# A minibinder against a Methylophilus PEP-CTERM sorting domain-containing protein

The binder covers a surface built mostly from β-strands, where aromatic and aliphatic side chains lie among small polar ones. The target is a PEP-CTERM sorting domain-containing protein from an unclassified Methylophilus, and the 74-residue minibinder meets it mainly through a helix.

Target sequence: MFMHWLKKLSIVTAAMIAFTGYAQATNVTLSYGTTDLLGVVNRDAGVIGGFTFNDVFDLDLQVPASLSYFITEMPDAAYNIVDSTFTYGLYDVDNNLLTTPSILTPGAYQLRVSGTADGFSGGQYFLSFNVTTPVPEPDLGLLMLVGLTMMGLVSLRKSHSA

Starting binder: SKLELEADNYKQDDGITYLLKLKVGDKTKEVEFNLNDYAEPDYDLDNFEDQHKVKKKMFKKIWKEAQKFEAENQ

Modelled complex:
Amino acid sequence: MFMHWLKKLSIVTAAMIAFTGYAQATNVTLSYGTTDLLGVVNRDAGVIGGFTFNDVFDLDLQVPASLSYFITEMPDAAYNIVDSTFTYGLYDVDNNLLTTPSILTPGAYQLRVSGTADGFSGGQYFLSFNVTTPVPEPDLGLLMLVGLTMMGLVSLRKSHSA
Amino acid sequence: SKLELEADNYKQDDGITYLLKLKVGDKTKEVEFNLNDYAEPDYDLDNFEDQHKVKKKMFKKIWKEAQKFEAENQ
């Protein structure tokens, strides 16, 4: 039997929908291994100066796990997040803030990411999840494949209400 | 046209190779990236924090390559 293990990276574009100001949720399925996401917060036409964003990643944890994450700003010439405003947290369905790492049962969780973007085009950040067994790992054997799937990055035209 | 990007990876003796597939309309491009090419000598790629730092460097380059491909194939 031929087994082909592919690790997929999902790239998620985070955006604010202007006329109501609410964040767009992104669904992420988590199983053992790592998942990497690029958060992109685009400046809507007509928005001048710093603008706030609130990104929500709805996590569907498939396995009992120790769940860890790292998130860092990824600035360049066109993208920046004001460091003092960049905040994030992992939450359960009861709105409790969880640690990293956390020992979790399968189910629904959220990573919430907020800040003020002031780059010419907006802000961007890099987010990684690591899902491991909740006990010390046994010797895993033959192959560990990391699937990397980058969903098409869409330049979404979004506007803030004027 | 909308950029579509898919990446698969596999672990080999010399590190983790990412095969990046880019698509804009009918135009496609494949590029390979090796994660180990972005690591400093003292990074431990089995350490998740070090992995994150190395992947961040690689994704800056992947993202720039993807944006360039999208711009070239309007």
């Amino acid at each position: 039997m031929f087994m082909h293990w592919l690790k997929k990276l999902s790239i998620v574009t985070a955006a604010m929908i202007a006329f109501t100001g609410y964040a767009q949720a992104t669904n992420v399925t988590l199983s053992y291994g790592t998942t990497d996401l690029l958060g992109v917060v685009n400046r809507d036409a007509g928005v001048i100066g710093g603008f706030t964003f609130n990104d929500v990643f709805d996590l569907d944890l498939q396995v009992p796990a120790s769940l860890s994450y790292f998130i860092t700003e990824m600035p360049d010439a066109a993208y920046n997040i004001v460091d003092s405003t960049f905040t994030y947290g992992l939450y359960d369905v009861d709105n409790n803030l969880l640690t990293t790492p956390s020992i979790l049962t399968p189910g629904a969780y959220q990573l919430r990411v907020s800040g003020t973007a002031d780059g010419f085009s907006g802000g961007q950040y890099f987010l990684s999840f690591n899902v491991t067994t909740p006990v010390p790992e046994p010797d895993l054997g033959l192959l560990m494949l990391v699937g990397l799937t980058m969903m098409g990055l869409v330049s979404l035209r979004k506007s803030h209400s004027a | 046209s909308k950029l579509e990007l898919e990446a698969d990876n596999y672990k080999q003796d010399d590190g983790i190779t990412y095969l990046l597939k880019l698509k804009v309309g009918d135009k496609t491009k494949e590029v390979e990236f090796n994660l180990n090419d972005y690591a400093e000598p003292d990074y431990d790629l089995d350490n998740f924090e070090d992995q994150h730092k190395v992947k961040k460097k690689m994704f800056k380059k992947i993202w720039k390559e993807a944006q360039k491909f999208e711009a070239e194939n309007q």

At the start, binder Phe48 and His52 lie around target Phe70. Further along the helix, Lys55 forms a salt bridge with target Asp36, and Trp63 reaches target Leu38. All structures and binding outcomes here are computational estimates, and none has been measured. Each trial makes one or two swaps in the working design, the best binder so far, and is compared with it.

## The helix and the outlying loops

Trial 1 makes Leu35Ile, in a binder loop with no steady contact with the target. Predicted binding is about level with the working design, which is retained. Ile35 also makes no steady contact, which probably explains the tolerance, although the pose shifts and binder Trp63 meets target Ile17.

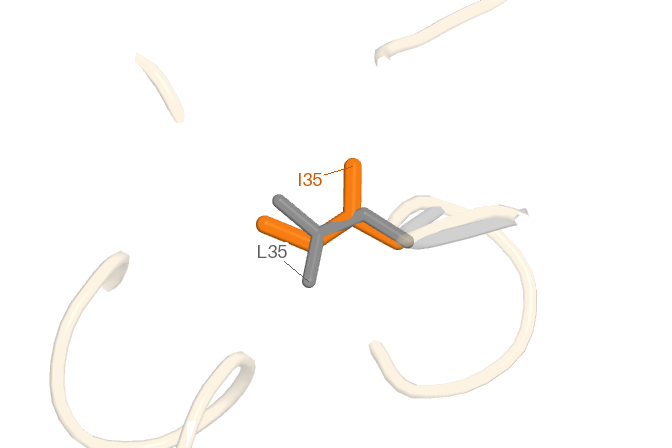
Leu35Ile, with the old side chain in gray and the new in orange; target residues, blue in other close-ups, are too distant to be drawn. Only one of the repeated predictions is pictured each time, with dashes for its possible hydrogen bonds; the discussion ignores those that don't recur across predictions.

Trial 2 is Phe48Leu/Trp63Phe, both on the helix. Phe48 rests on target Ser68 to Phe70 and Ser128 to Asn130, while Trp63 touches target Leu38 and hydrogen-bonds to Gln124. The model reports impaired binding, and the pair is dropped. In a different pose, Leu48 keeps only target Asn130, while Phe63 lies among target Leu38, Val40, Met74, Gln124 and Tyr125. Lost packing at position 48 is a plausible cause, though either swap could contribute.

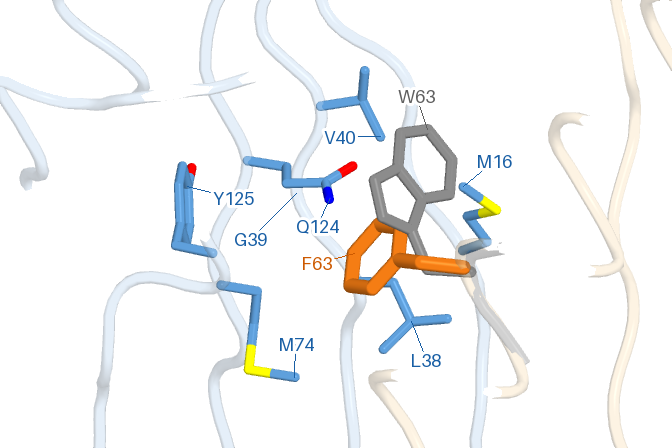
Trp63Phe near target Leu38, Val40, Met74 and Gln124, with the old binder laid onto the new pose.

Trial 3 combines Ala7Met/His52Phe. Ala7, on the binder's first strand, only grazes target Leu9 and Leu148 to Met150. His52, on the helix, lies against target Phe70, Phe126, Leu127 and Ser128 and hydrogen-bonds to Thr72 and Ser128. The predicted effect is a tighter hold, and both swaps are carried forward. Phe52 gives up the hydrogen bonds but adds packing on target Ile71 and Thr72, while Met7 only brushes target Met150 and Met151. A nonpolar ring may suit the space beside two target phenylalanines, but the trial does not separate the swaps.

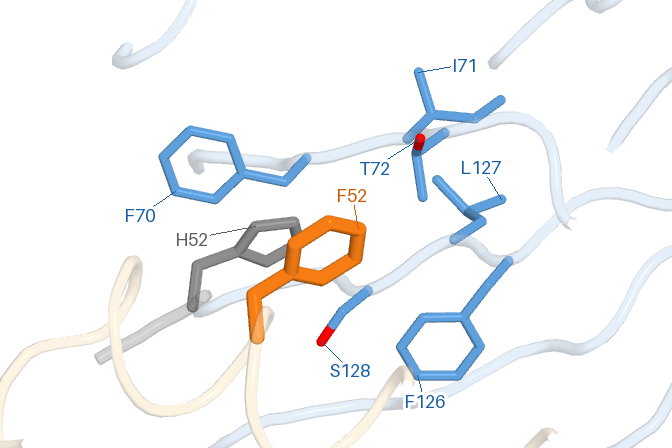
His52Phe among target Phe70, Ile71, Thr72, Phe126 and Ser128.

Trial 4 makes Leu5Phe/Phe59Ala. Leu5, in a loop, touches target Ile17 and Val154, and Phe59, on the helix, covers target Asp36 and Phe126. Against the working design, the variant is computed to be far worse and is discarded. Phe5 finds no steady partner, Ala59 keeps only target Phe126, and other helix contacts slip as the pose shifts. Lost packing at either site could account for this.

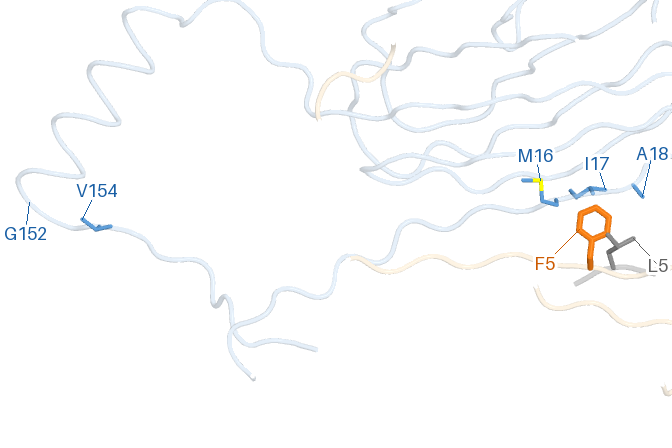
Leu5Phe near target Met16, Ile17 and Val154.

## The binder's strands and the aromatic patch

Trial 5 puts Asp8Phe/Lys11Trp on the first strand. Asp8 skims target Thr149 to Met151, and Lys11 rests on target Ile11. The model says the pair weakens the interface, so it is not kept. Phe8 only grazes target Ile11 and Thr13, and Trp11 does likewise with target Lys7, Lys8, Ser10 and Val146. Neither large ring appears to find a place to bury itself.

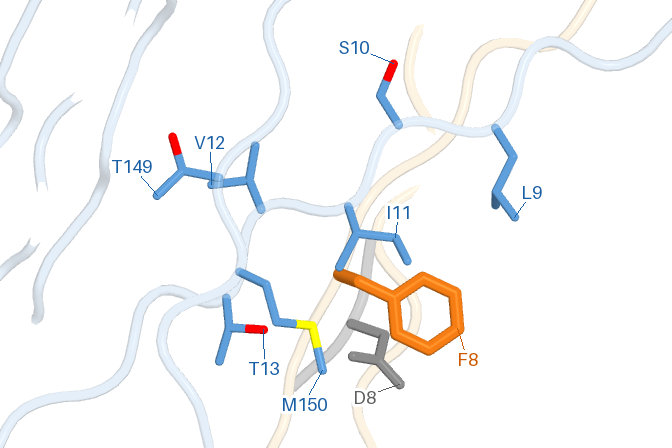
Asp8Phe near target Ile11, Thr13, Thr149 and Met150.

Trial 6 is Lys2Gln/Phe48Asn. Lys2, in a loop, lightly touches target Ser155 and Leu156, while Phe48 spans target Thr34, Ser68 to Phe70 and Ser128 to Asn130. Predicted binding shows a large loss, and the working design stands. The binder adopts a different pose in which neither new residue has a steady contact. A small polar amide probably cannot replace the broad face of the ring.

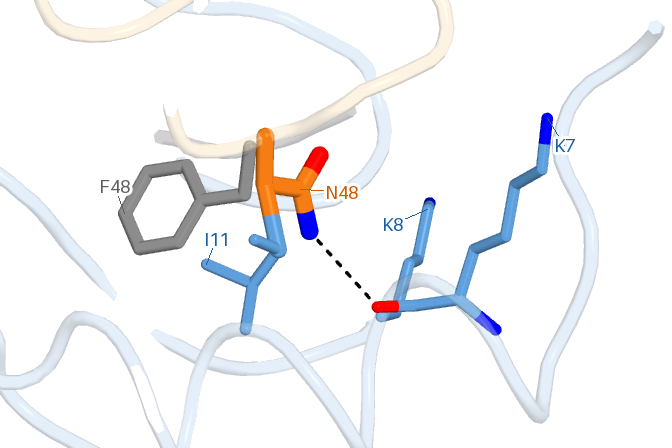
Phe48Asn with target Lys7, Lys8 and Ile11, the old binder laid onto the new pose.

Trial 7 makes Tyr18Lys/Phe48His. Tyr18, on the second strand, just reaches target Asp36, and Phe48 occupies its patch around target Phe70 and Phe129. The model returns severely impaired binding, and the swaps are dropped. No pose is reliable enough to read contacts from. Histidine may be too polar for this patch, but the new charge at position 18 could also matter.

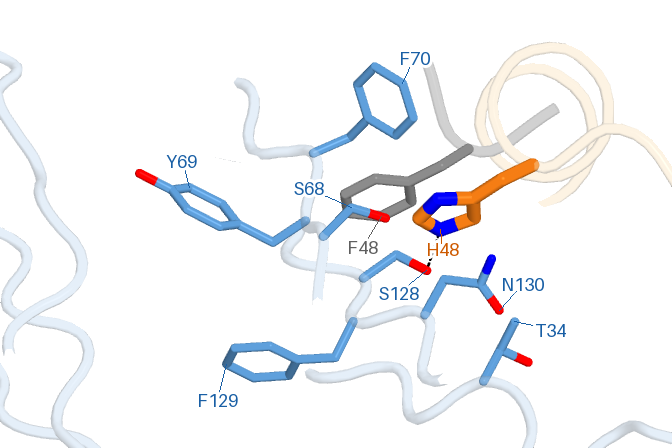
Phe48His with target Thr34, Tyr69, Phe70 and Phe129.

## Along the helix, from target Phe70 to Gln124

Trial 8 changes two helix lysines with Lys55Arg/Lys60Tyr. Lys55 hydrogen-bonds to target Thr34, pairs with Asp36 and lies on Phe126, while Lys60 touches target Met74. The hold is expected to be far looser, so both lysines stay. Arg55 keeps the salt bridge but hydrogen-bonds to target Ser128 in place of Thr34, and Tyr60 adds a bond to the backbone of target Pro75. Meanwhile, binder Phe48 loses target Ser68 and Phe129. The new polar contacts may come at the cost of a well-seated helix.

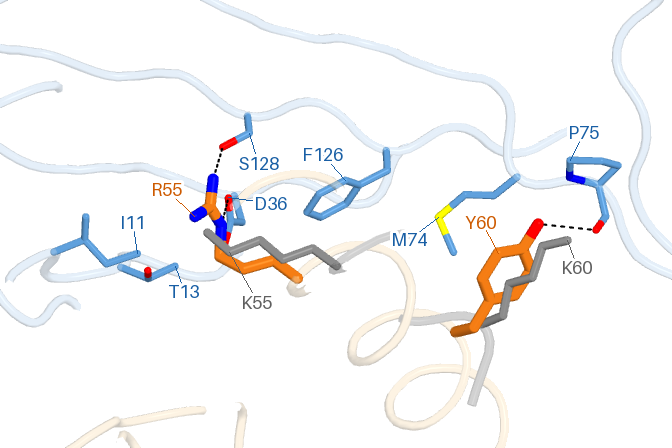
Lys55Arg/Lys60Tyr with target Asp36, Met74, Pro75, Phe126 and Ser128.

Trial 9 is Met7Tyr/Phe52His. Met7 brushes target Met150 and Met151, and Phe52 covers target Phe70 to Thr72 and Phe126 to Ser128. The computed comparison with the working design comes out worse, and neither swap is kept. Tyr7 lies along target Thr13 to Ala15 and hydrogen-bonds to Asp36. His52 recovers its bonds to target Thr72 and Ser128 but loses Ile71. Together with trial 3, this suggests that nonpolar packing at position 52 is worth more than those bonds, although position 7 changes both times.

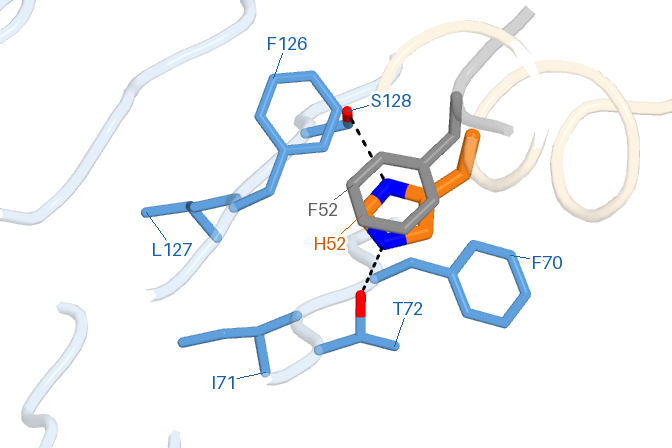
Phe52His among target Phe70, Thr72, Phe126 and Ser128.

Trial 10 makes Trp63Ser alone. The tryptophan lies against target Phe19, Leu38 and Val40 and hydrogen-bonds to Gln124. According to the model, the swap strengthens the interface, and it joins the working design. Ser63 keeps only the bond to target Gln124, but the pose shifts, bringing binder Phe59 onto target Met74, binder Met7 onto target Ala14 and binder Lys11 onto target Leu9. Removing the bulky ring may let the rest of the binder settle more favorably.

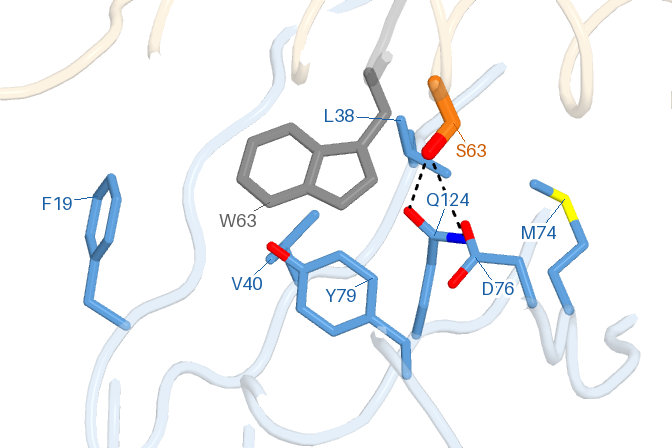
Trp63Ser near target Phe19, Leu38, Val40 and Gln124.

## The patch around target Phe70

Trial 11 is Phe52Leu, replacing a ring that now touches target Phe70, Ile71, Thr72, Phe126 and Ser128. Predicted binding falls far below that of the working design, so Phe52 stays. Leu52 reaches only target Phe70, and binder Phe48 loses target Ser68 and Tyr69. Hydrophobicity alone seems insufficient here, and the site probably needs the reach and flat shape of the ring.

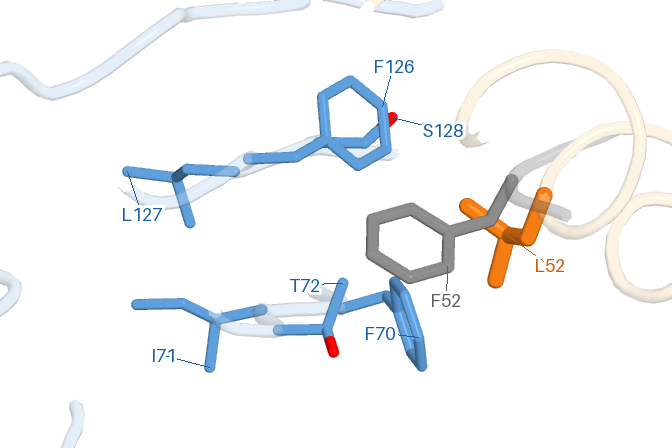
Phe52Leu with target Phe70, Ile71, Thr72 and Phe126.

Trial 12 makes Lys2Glu/Phe52Ser. Lys2 has no steady partner at this point, while Phe52 bridges the strands carrying target Phe70 and Phe126. The model gives greatly impaired binding, and the pair is discarded. The pose is different, with Glu2 against target Thr100 and Ser52 making no lasting contact. Loss of the ring is the likelier cause, given the result with leucine.

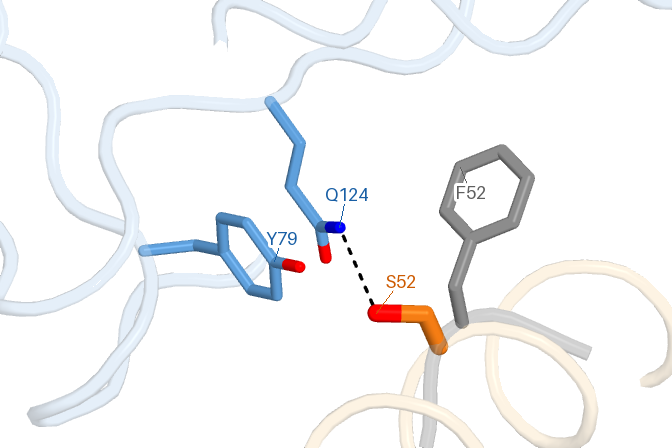
Phe52Ser with target Tyr79 and Gln124, the old binder laid onto the new pose.

Trial 13 makes Phe48Ser alone, at the ring spanning target Thr34, Ser68 to Phe70 and Ser128 to Asn130. The modelled hold is much looser, and the swap is dropped. Ser48 touches only target Phe70, and the binder's first strand loses contacts with target Lys8 and Leu9. Serine is presumably too small to reach across the neighboring strands.

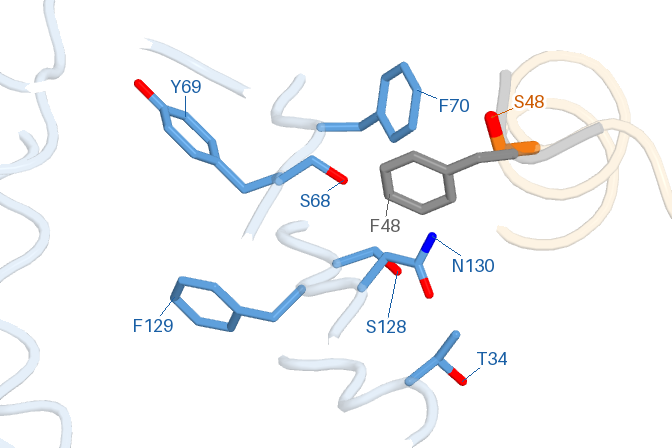
Phe48Ser with target Ser68, Tyr69, Phe70, Phe129 and Asn130.

## The first strand and its adjoining loop

Trial 14 is Gln12Leu, at a loop position with no steady target contact. The variant is computed to be roughly equivalent to the working design, which keeps Gln12. Leu12 finds no steady partner either, so its hydrophobic surface probably goes unused. Elsewhere, binder Tyr18 gains a hydrogen bond to target Asp36, and binder Asp8 loses a salt bridge to target Lys8.

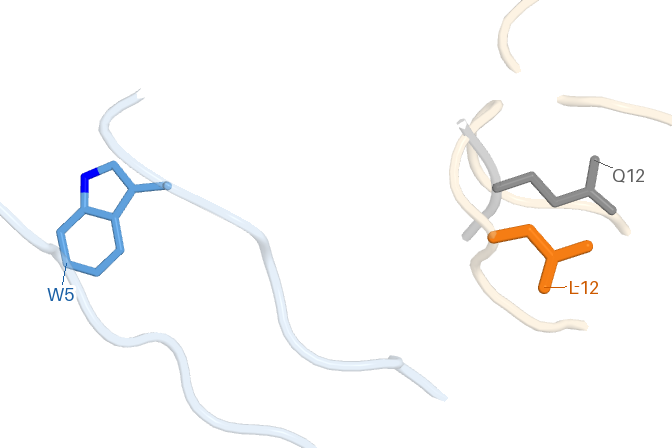
Gln12Leu with target Trp5.

Trial 15 puts Met7Ala/Asn9Leu on the first strand. Met7 lies against target Ala14 and shares a backbone hydrogen bond with it, while Asn9 touches target Val12 and bonds to its backbone. The model predicts a stronger interface, and both swaps are carried forward. In the shifted pose, Ala7 meets target Phe19, and Leu9 lies across target Ala15, Met16 and Ile17. Binder Lys11 and Tyr18 gain hydrogen bonds to target Thr34 and Asp36 respectively, while contacts with target Lys8 are lost. The pair seems to match this nonpolar stretch well, though neither swap can be credited alone.

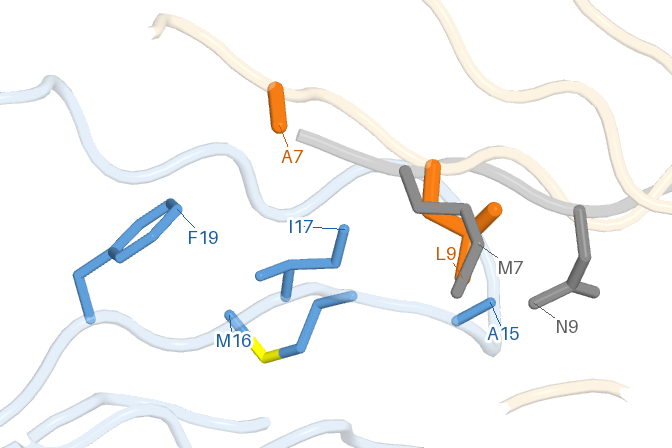
Met7Ala/Asn9Leu with target Ala15, Met16, Ile17 and Phe19, the old binder laid onto the new pose.

## The helix over target Phe70 and Ser128

Trial 16 is Lys2Arg/Phe52Tyr. Lys2 makes no steady contact, and Phe52 sits on target Phe70 to Thr72, Phe126 and Ser128. The result is a large loss in predicted binding, and the working design is unchanged. The binder cannot be placed with confidence, so contacts offer no explanation. One possibility is that the added hydroxyl has no room at the tip of the ring.

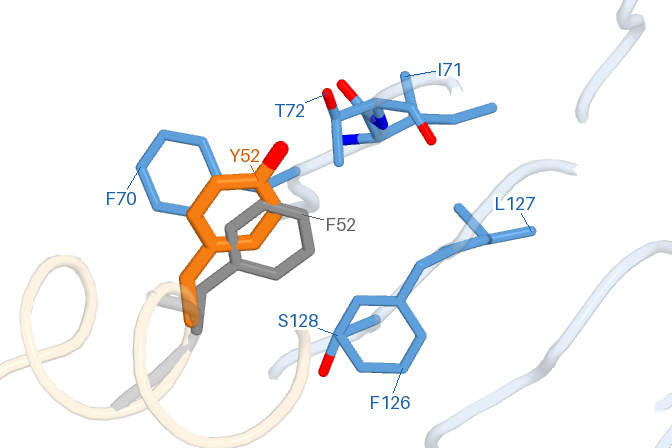
Phe52Tyr, laid onto the earlier design's pose, with target Phe70, Thr72, Phe126 and Ser128.

Trial 17 makes Phe48Leu alone, with the ring still covering target Thr34, Ser68 to Phe70 and Ser128 to Asn130. The model indicates impaired binding, so Phe48 stays. Leu48 holds only target Phe70 and Asn130, and binder Leu9 loses target Met16 and Ile17. The penalty is milder than with serine, which suggests that leucine supplies part of the nonpolar surface this patch needs.

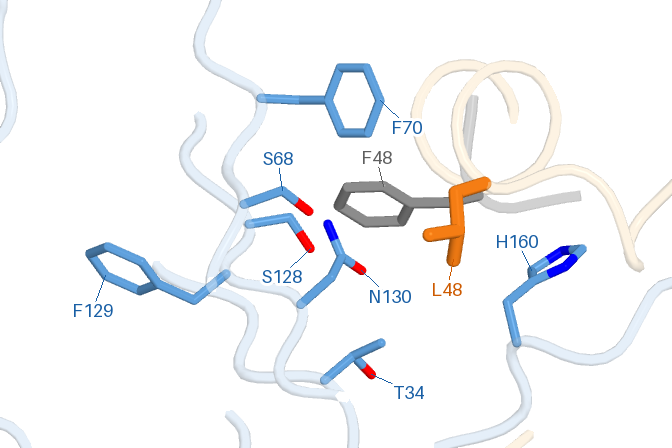
Phe48Leu with target Thr34, Ser68, Phe70, Phe129 and Asn130.

## The whole interface

The best design overall comes from trial 15. It differs from the start by Asn9Leu/His52Phe/Trp63Ser, with position 7 back at alanine. It is predicted to bind far better than the starting binder, and its interface is modelled with confidence.

Final binder: SKLELEADLYKQDDGITYLLKLKVGDKTKEVEFNLNDYAEPDYDLDNFEDQFKVKKKMFKKISKEAQKFEAENQ

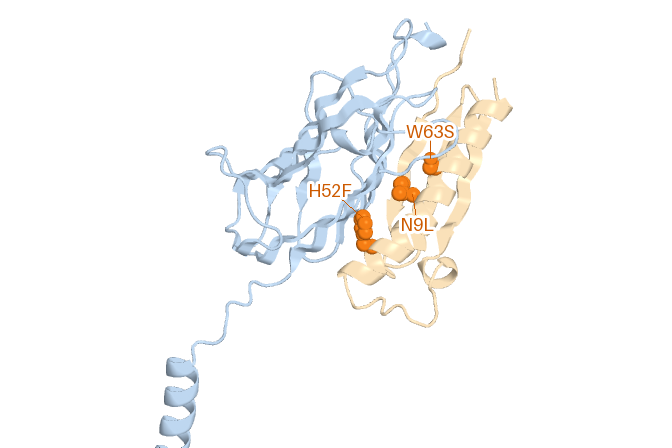
The final complex, with the target in pale blue, the binder in pale orange and the side chains that differ from the start as orange spheres.

The predictions favor phenylalanine at binder positions 48 and 52, where the two rings span the target strands carrying Phe70 and Ser128. Further along the helix, the favored design keeps Lys55 paired with target Asp36, Phe59 against target Leu38, Met74 and Phe126, and Lys60 on target Met74, although these are changed only in paired swaps. At position 63, a small serine that still hydrogen-bonds to target Gln124 is preferred to tryptophan. On the first strand, a small Ala7 together with an aliphatic Leu9 suits target Ala15 to Phe19, with binder Lys11 and Tyr18 supplying polar contacts at target Thr34 and Asp36.

The predictions argue against aliphatic or more polar replacements at binder positions 48 and 52, against large rings placed together at 8 and 11, and against gaining hydrogen bonds at the expense of the two phenylalanines' packing. The loop swaps at 12 and 35, which make no steady contact with the target, offer no predicted benefit.